# Questions for a Binder of a Bifunctional Nuclease Family Protein

The target is a bifunctional nuclease family protein from a Calditrichota bacterium.

Target sequence: MILKEIDGERTLPIIIGEYEAQSIALGLENIMPPRPITHDLLLNMLETLDAKIERVIISDLRSNTYYAIIQVRSQARMYDIDARPSDAIALAVRQNIQIFIEEEVMRKGAYDAK

Starting binder, 70 residues: QYVEVEKLYLVYPTKVNEKNLEKAIKKAIKFANEKFDDDDDDDYYYYYETMYDDDGNPFIAIIFSKKLKQ

Modelled complex:
Amino acid sequence: MILKEIDGERTLPIIIGEYEAQSIALGLENIMPPRPITHDLLLNMLETLDAKIERVIISDLRSNTYYAIIQVRSQARMYDIDARPSDAIALAVRQNIQIFIEEEVMRKGAYDAK
Amino acid sequence: QYVEVEKLYLVYPTKVNEKNLEKAIKKAIKFANEKFDDDDDDDYYYYYETMYDDDGNPFIAIIFSKKLKQ
Repeated sequence: MILKEIDGERTLPIIIGEYEAQSIALGLENIMPPRPITHDLLLNMLETLDAKIERVIISDLRSNTYYAIIQVRSQARMYDIDARPSDAIALAVRQNIQIFIEEEVMRKGAYDAK
Repeated sequence: QYVEVEKLYLVYPTKVNEKNLEKAIKKAIKFANEKFDDDDDDDYYYYYETMYDDDGNPFIAIIFSKKLKQ
């Protein structure tokens, strides 16, 4: 999976599993399987509990492992949920949620063609 | 602070020797960055490319890209 920054040339490559990549692709294409898959189920659970995803952030890079935060609003409170980047992105693309990268993470991990 | 993501690429290197997988991914990333740097506002884009690992073995990179909706 490759994330490209807005108004710039930097890209962040994150190696993810094939299942997670397929789930992201389904979300990008708005394809609804006959049964909800894991990421559809998670969104259904959030909706049932009156919780909304505000944004997702690729928040850290430690020992070649990327970390993400899913920021969730419920009852006027904000919650930071630790997640794999693949799962955070799979949820974000289903609901058109903005995806962010910490500048330090981008600086450490970004590919620059020049 | 935060950098906003505007575009996402899914790259599927197939038939790659496990030894060369990471290097093949890096080559496919470089190709995607050079090929898809331009001008398409809101479209999904799907591409097949035959590429070669450092040992000269062929592999197929399947590249899916989409500009994220704001």

Everything that follows is computed, not measured: each structure is a prediction, and each verdict on binding comes from scoring the predicted interface.

## The second strand and the chain's start

What happens if a tyrosine on the binder's second strand becomes an acid? The change is Y9D. In the starting design, the first reference, the binder's Tyr9 pairs through its backbone with the target's Ile2 and rests its side chain on that same residue. The variant ranks worse, so Tyr9 stays. The model cannot place Asp9 dependably, so its contacts can't be read. A likely reason is that a small, charged side chain offers the greasy Ile2 much less than an aromatic ring does.

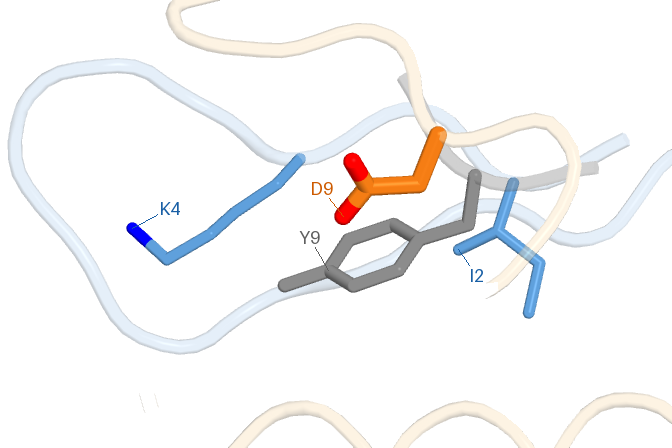
Y9D in close-up, with the old side chain in gray, the new one in orange and the target's Ile2 and Lys4 in blue. The close-ups each come from a single predicted structure, whose polar contacts are dashed; the text follows the consensus of the predictions, so the two can differ.

Now take two changes at once, Q1S and F64L. The binder's Gln1, in the loop that opens the chain, makes a backbone-to-backbone hydrogen bond with the target's Glu103. Phe64, on the fourth strand, lies against the target's Leu28 and Glu29. What do a smaller polar residue and a smaller greasy one do here? Together they are predicted to boost binding, and both join the reference. Ser1 keeps the backbone bond, while Leu64 now touches the target's Ala25 and Leu28. Nearby, the binder's Leu10 reaches Leu28 and Tyr46 gains a hydrogen bond to Glu29, though Lys30 loses Tyr111 and Asn33 loses its hydrogen bond to Thr11. Leucine's smaller size may suit this patch better than phenylalanine's, but the pair can't be split into separate credits.

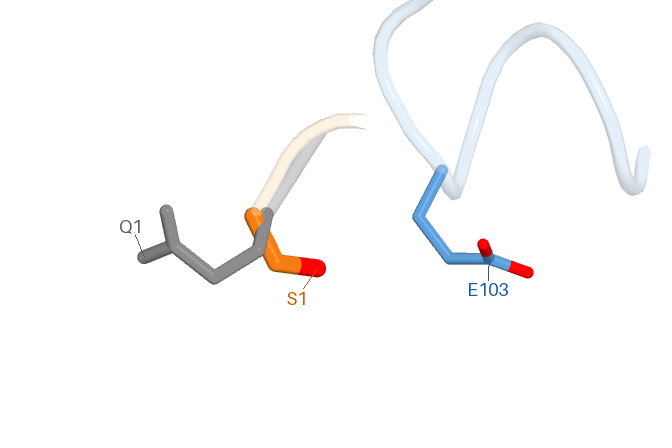
Q1S in close-up, with the target's Glu103.

## The third strand and the loop after the helix

Can a residue matter if it touches nothing? Tyr48, on the binder's third strand, has no steady contact with the target, and the change is Y48R. The variant ranks worse, and the reference is unchanged. Arg48 has no dependable position in the model, and the contacts offer no explanation for the drop.

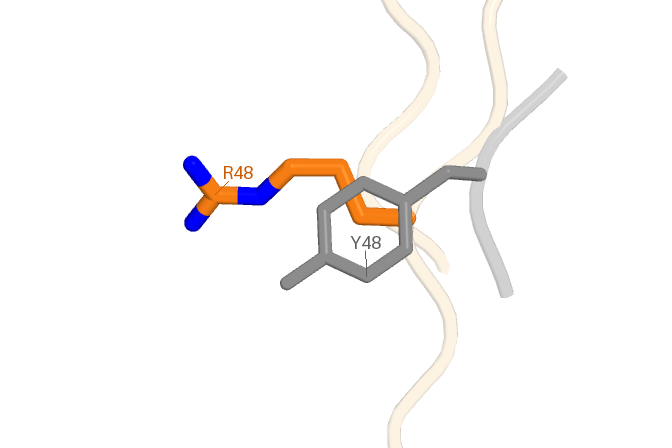
Y48R in close-up, where no target residue is near enough to be drawn.

Ask the same of the loop that follows the binder's helix, where Phe36 also lacks a steady target contact. The change is F36W, one aromatic for a larger one. It is predicted to diminish binding, so Phe36 remains. Trp36 makes no steady contact either, and the only shift is a gain: the binder's Ile25 now meets the target's Pro13. Again the contacts don't explain the result.

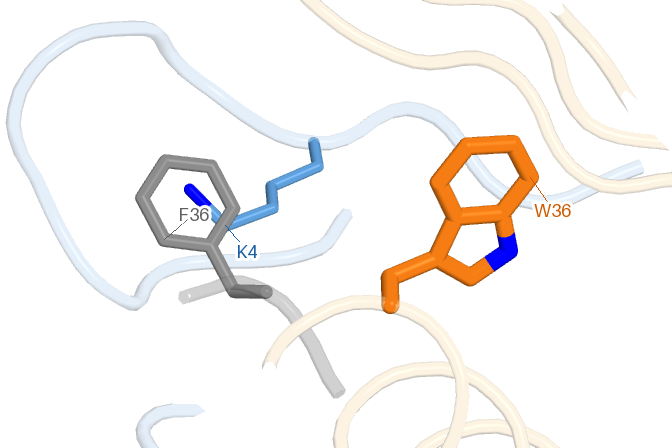
F36W in close-up, with the target's Lys4.

## The first two strands and the helix face

What if three positions change together, E4L, L8I and A32I? On the first strand, the binder's Glu4 bonds through its backbone with the target's Ile6, makes a hydrogen bond to Gln98 and lies against Phe100. On the second, Leu8 sits on the target's Met1, Leu3 and Ile24. Ala32, on the helix, has no steady contact. The trio ranks better than the reference and replaces it. Leu4 keeps the backbone bond and packs against Ile6, Gln98 and Phe100; Ile8 covers Met1, Leu3 and Leu28; Ile32 reaches Ile2 and Thr11. Two contacts disappear, Lys7 with the target's Lys4 and Leu64 with Leu28. The added nonpolar surface probably helps, though no single change can claim the gain.

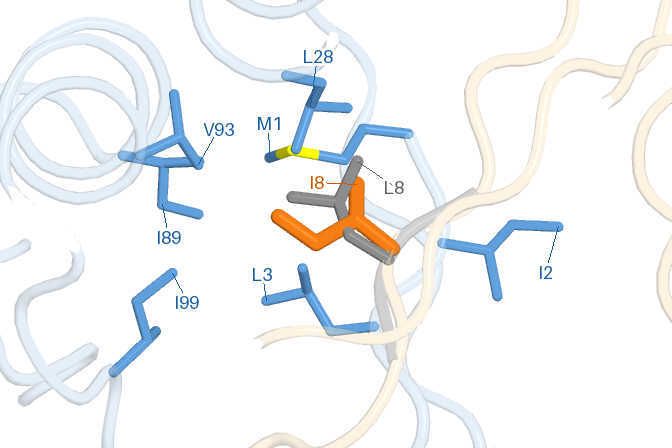
L8I in close-up, with the target's Met1, Ile2, Leu3, Leu28, Ile89, Val93 and Ile99.

Does it matter which of two equally greasy residues faces the target? On the helix, the binder's Ile29 touches only the target's Tyr111, and the change is I29L. This variant is predicted to boost binding, and Leu29 is carried forward. It now meets Ile2 and Pro13 as well as Tyr111. The binder's Val3 also gains Met106, while Leu21 loses Ile15. Isoleucine and leucine have the same number of atoms, so the likely difference is shape: leucine's seems to suit this patch better.

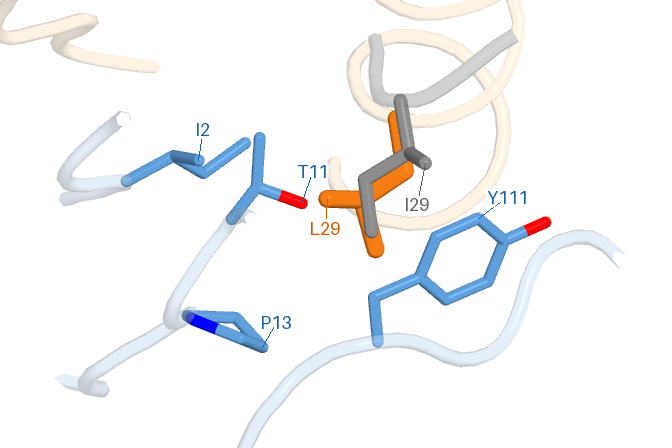
I29L in close-up, with the target's Ile2, Thr11, Pro13 and Tyr111.

## Around the target's Leu28 and Glu29

Should the residue beside the target's Glu29 be aromatic? The binder's Tyr44, in a loop, packs against Glu29, and the change is Y44L. The leucine variant ranks better and becomes the reference. Leu44 holds on to Glu29 and adds Leu28. A fully nonpolar side chain plausibly suits that greasy neighbor.

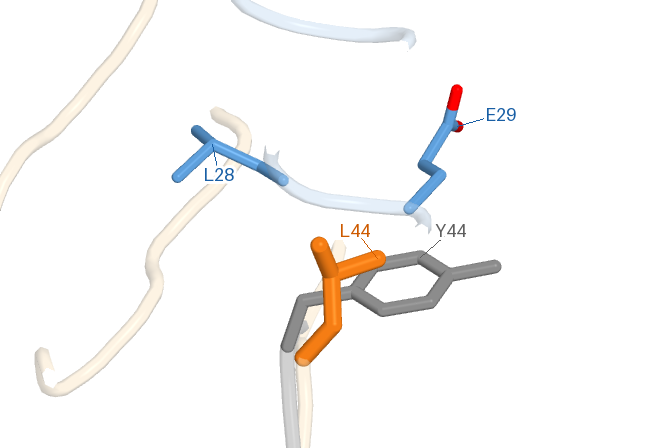
Y44L in close-up, with the target's Leu28 and Glu29.

Methionine is greasy and flexible, so can it stand in elsewhere? The changes are Y2M and L10M. The binder's Tyr2, on the first strand, covers the target's Ile57, Phe100 and Glu102. Leu10, on the second, covers Met1, Ile24, Ala25 and Leu28. This pair ranks far worse, and neither change is kept. Met2 touches the same three residues as before. Met10 keeps Met1 and Ile24 and gains Ala21, but loses Ala25 and Leu28. Elsewhere, Ile25 gains Ile15 and Leu64 gains Leu28, while Val3 loses Glu103. The weaker cover from position 10 may contribute, but the two changes came together.

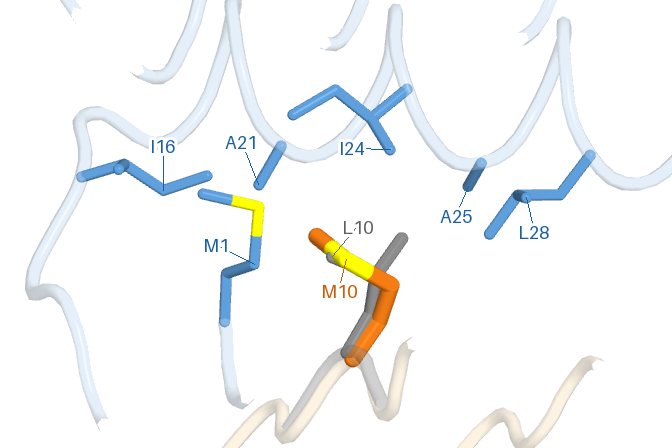
L10M in close-up, with the target's Met1, Ile16, Ala21, Ile24, Ala25 and Leu28.

Would an acid be welcome near the target's Lys4? The binder's Lys7, on the second strand, meets Lys4 only through a backbone-to-backbone hydrogen bond. The changes are K7E and F36A, the second at the loop position without steady contact. The variant ranks about the same, and the reference stands. Glu7 keeps the backbone bond and makes no salt bridge; Ala36 still touches nothing steadily. Lys66 gains a hydrogen bond to the backbone of the target's Leu28, and Tyr9 loses its packing on Ile2. Since the bond at position 7 runs through the backbone, the side chain there may matter little in this pairing.

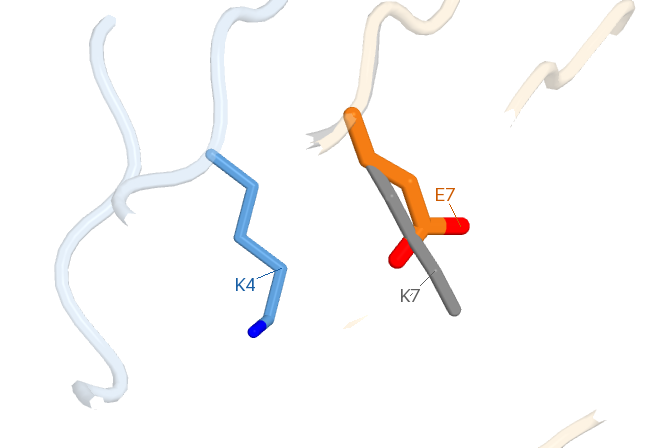
K7E in close-up, with the target's Lys4.

Is a bigger ring a better ring? The binder's Tyr46, on the third strand, makes a hydrogen bond to the target's Glu29, and the change is Y46W. It is predicted to diminish binding, so Tyr46 stays. Trp46 keeps the hydrogen bond and even packs on Glu29, while Val11 gains Ile2 and Leu64 gains Leu28. But Val3 loses Met106, and Leu29 loses both Ile2 and Tyr111. The larger side chain may cost more elsewhere than it earns locally.

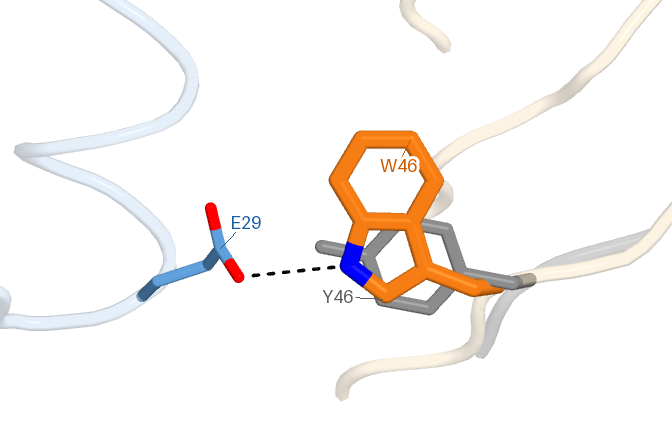
Y46W in close-up, with the target's Glu29.

Return to the binder's Leu10, resting on the target's Met1, Ile24, Ala25 and Leu28. What does an aromatic residue do there? The change is L10Y, alone this time. The variant ranks far worse, and Leu10 is retained. Tyr10 has no trustworthy position in the model, so new contacts can't be listed. Its extra bulk and polar hydroxyl are likely a poor match for so nonpolar a patch.

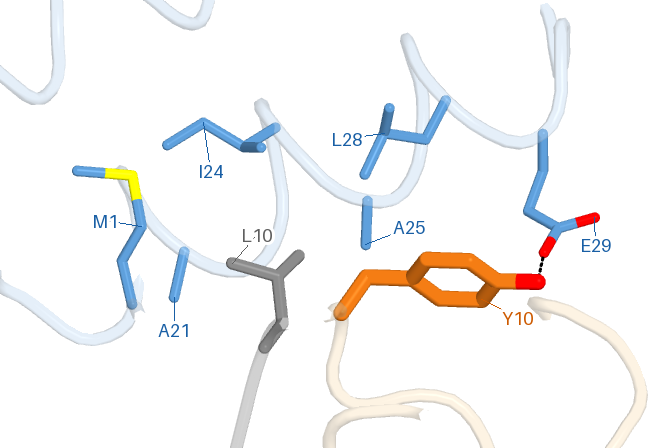
L10Y in close-up, with the target's Met1, Ala21, Ile24, Ala25, Leu28 and Glu29.

## The strand edge beside the target's Lys4

Does K7E behave the same with a different partner? Here it comes with N57E, on the binder's fourth strand, where Asn57 has no steady contact. Lys7 still has only its backbone bond with the target's Lys4. This pair ranks far worse and is set aside. Glu7 again keeps its bond, and Glu57 touches nothing steadily. Lys35 forms a salt bridge with the target's Glu29, Tyr46 packs there too, and Glu6 packs on Glu5. Against that, Tyr12 loses its hydrogen bond to the backbone of Ala21, and Leu29 loses Ile2 and Tyr111. Those losses may matter, but the contacts don't say which change causes them.

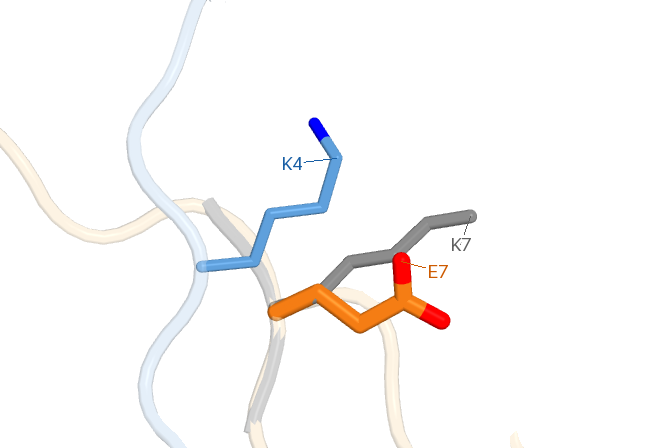
K7E in close-up, with the target's Lys4.

Next come three changes, E6D, K7F and L64V. The binder's Glu6 bonds with the target's Lys4 twice, through its backbone and through a salt bridge, and also packs on Ile6. Lys7 has its backbone bond to Lys4, and Leu64 only grazes Ala25, Leu28 and Glu29. Can shorter and greasier side chains do these jobs? The trio is predicted to diminish binding by a large margin, and the reference holds. None of the three new residues has a dependable placement. Asp6 keeps the acid's charge on a shorter side chain, which may reach Lys4 less well, but the blame can't be divided.

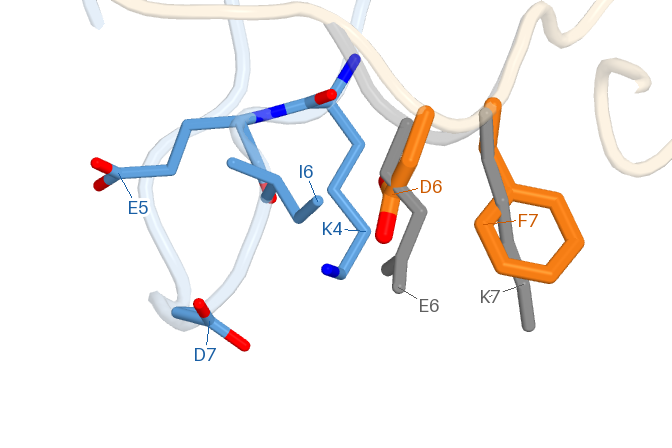
E6D and K7F in close-up, with the target's Lys4, Glu5, Ile6 and Asp7.

How much does one extra carbon buy? The binder's Val5 bonds through its backbone with the target's Ile99 and packs on Leu3, Ile99 and Ile101. The change is V5I. The variant ranks level with the reference, which is left as it was. Ile5 keeps every contact and adds Lys4. Valine probably fills most of this spot already.

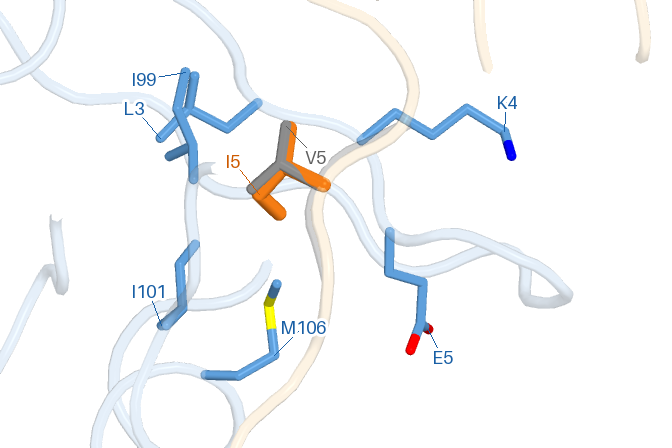
V5I in close-up, with the target's Leu3, Lys4, Glu5, Ile99, Ile101 and Met106.

## The helix and the first strand again

What about the edge of the helix contact? The changes are V16P, in a loop without steady target contact, and I25L, on the helix, where the binder's Ile25 only brushes the target's Ile2, Pro13 and Ile15. Binding is predicted to be about the same, and neither change is adopted. Pro16 still touches nothing steadily, while Leu25 settles on Ile2 and Pro13. One greasy residue for another is a mild exchange, which fits the flat result.

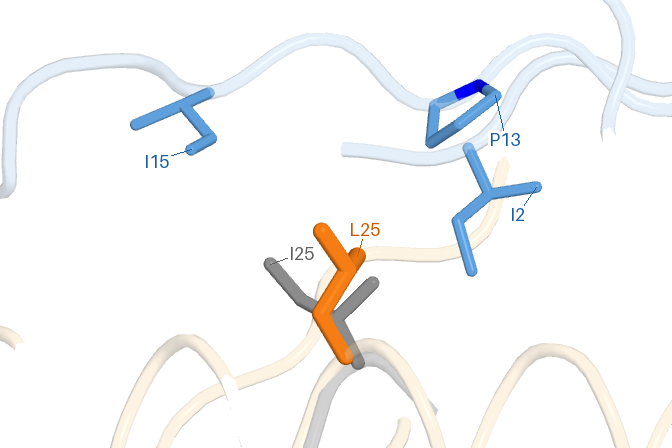
I25L in close-up, with the target's Ile2, Pro13 and Ile15.

Can three greasy positions be trimmed at once? The changes are L4S, I8V and L29V. The binder's Leu4 has its backbone bond with the target's Ile6 and packs on Ile6, Gln98 and Phe100; Ile8 covers Met1, Leu3 and Leu28; Leu29 covers Ile2 and Tyr111. The variant ranks far worse, and all three residues stay. Ser4 keeps the bond but loses Gln98, Val8 keeps all its contacts, and Val29 loses Ile2. Leu21 gains Ile15, Ile25 gains Pro13, and Lys66 gains a hydrogen bond to the backbone of Leu28. Less nonpolar surface is the likely theme, shared among three changes.

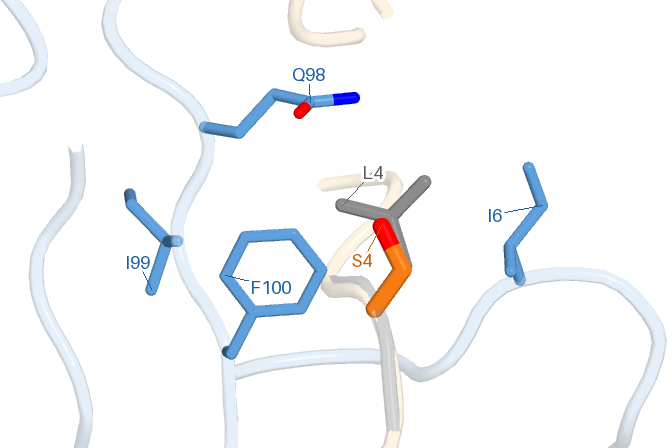
L4S in close-up, with the target's Ile6, Gln98, Ile99 and Phe100.

Then is larger better? The changes are L4W, L10I and L29W, at positions whose leucines cover the target's Ile6, Gln98 and Phe100; Met1, Ile24, Ala25 and Leu28; and Ile2 and Tyr111. This variant also ranks far worse and is not kept. Trp4 keeps all of its predecessor's contacts. Ile10 gains Ala21 but gives up Ala25 and Leu28, and Trp29 has no steady contact at all. Val3 gains Ile101, Glu6 gains Glu5 and Val11 gains Ile2, yet Tyr12 loses both its packing on Ala21 and its hydrogen bond to that residue's backbone. Tryptophan may simply be too bulky at position 29, though the changes can't be separated.

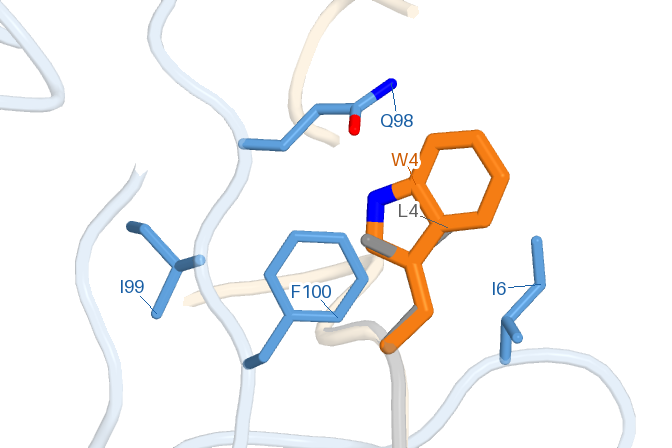
L4W in close-up, with the target's Ile6, Gln98, Ile99 and Phe100.

What if the charge facing the target's Lys4 is reversed? E6K does that, alongside A28F on the helix and Y46N on the third strand. Glu6 has its backbone bond and salt bridge with Lys4 and packs on Ile6; Ala28 only grazes Ile2; Tyr46 makes its hydrogen bond to Glu29. Predicted binding falls by a large margin, and the reference remains. Lys6 keeps the backbone bond and Ile6, but the salt bridge is gone. Phe28 packs on Ile2, and Asn46 has no steady contact. Tyr9 gains Lys4 and Tyr45 gains Glu29, but Asp38 now sits near the like-charged Glu9, Ile32 loses Ile2, and Leu44 loses Leu28 and Glu29. Putting a positive charge beside Lys4 is probably unfavorable, but it is one of three changes.

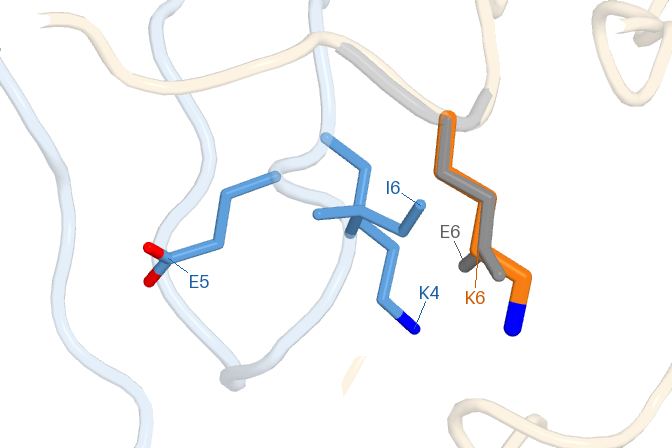
E6K in close-up, with the target's Lys4, Glu5 and Ile6.

## What this target wants from a binder

The overall best is therefore the reference carrying Q1S, E4L, L8I, I29L, A32I, Y44L and F64L. It ranks far better than the starting design.

Best design: SYVLVEKIYLVYPTKVNEKNLEKAIKKALKFINEKFDDDDDDDLYYYYETMYDDDGNPFIAIILSKKLKQ

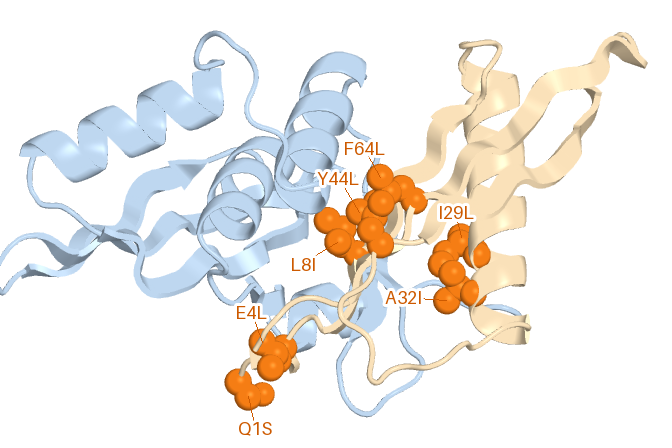
The whole final complex, with the target in pale blue, the binder in pale orange and the side chains that differ from the start as orange spheres.

The predictions favor a binder whose first two strands pair with the target through their backbones while nonpolar side chains cover its greasy surface. Leucine is favored at position 10, over the target's Met1, Ile24, Ala25 and Leu28: tyrosine alone ranks far worse there, and methionine and isoleucine appear only in losing combinations. At position 29, leucine is favored over isoleucine, while valine and tryptophan fall within poorer groups. Leucine at position 44 suits Leu28 and Glu29 better than tyrosine does.

Leucine at positions 4 and 64, and isoleucine at 8 and 32, belong to winning combinations, so their separate worth is less certain. Position 5 accepts valine or isoleucine about equally.

Some places favor more specific chemistry. Tyrosine is preferred over aspartate at position 9, beside Ile2, and over tryptophan at 46, beside Glu29. Glutamate at position 6 matches the positive charge of Lys4; aspartate and lysine there both appear in much poorer variants, though never alone.

What do the predictions advise against? Chiefly a charge against Ile2, an aromatic ring at position 10, and extra bulk at position 46. They also urge care at positions 36 and 48, where tryptophan and arginine, respectively, rank worse although the residues they replace touch nothing steadily.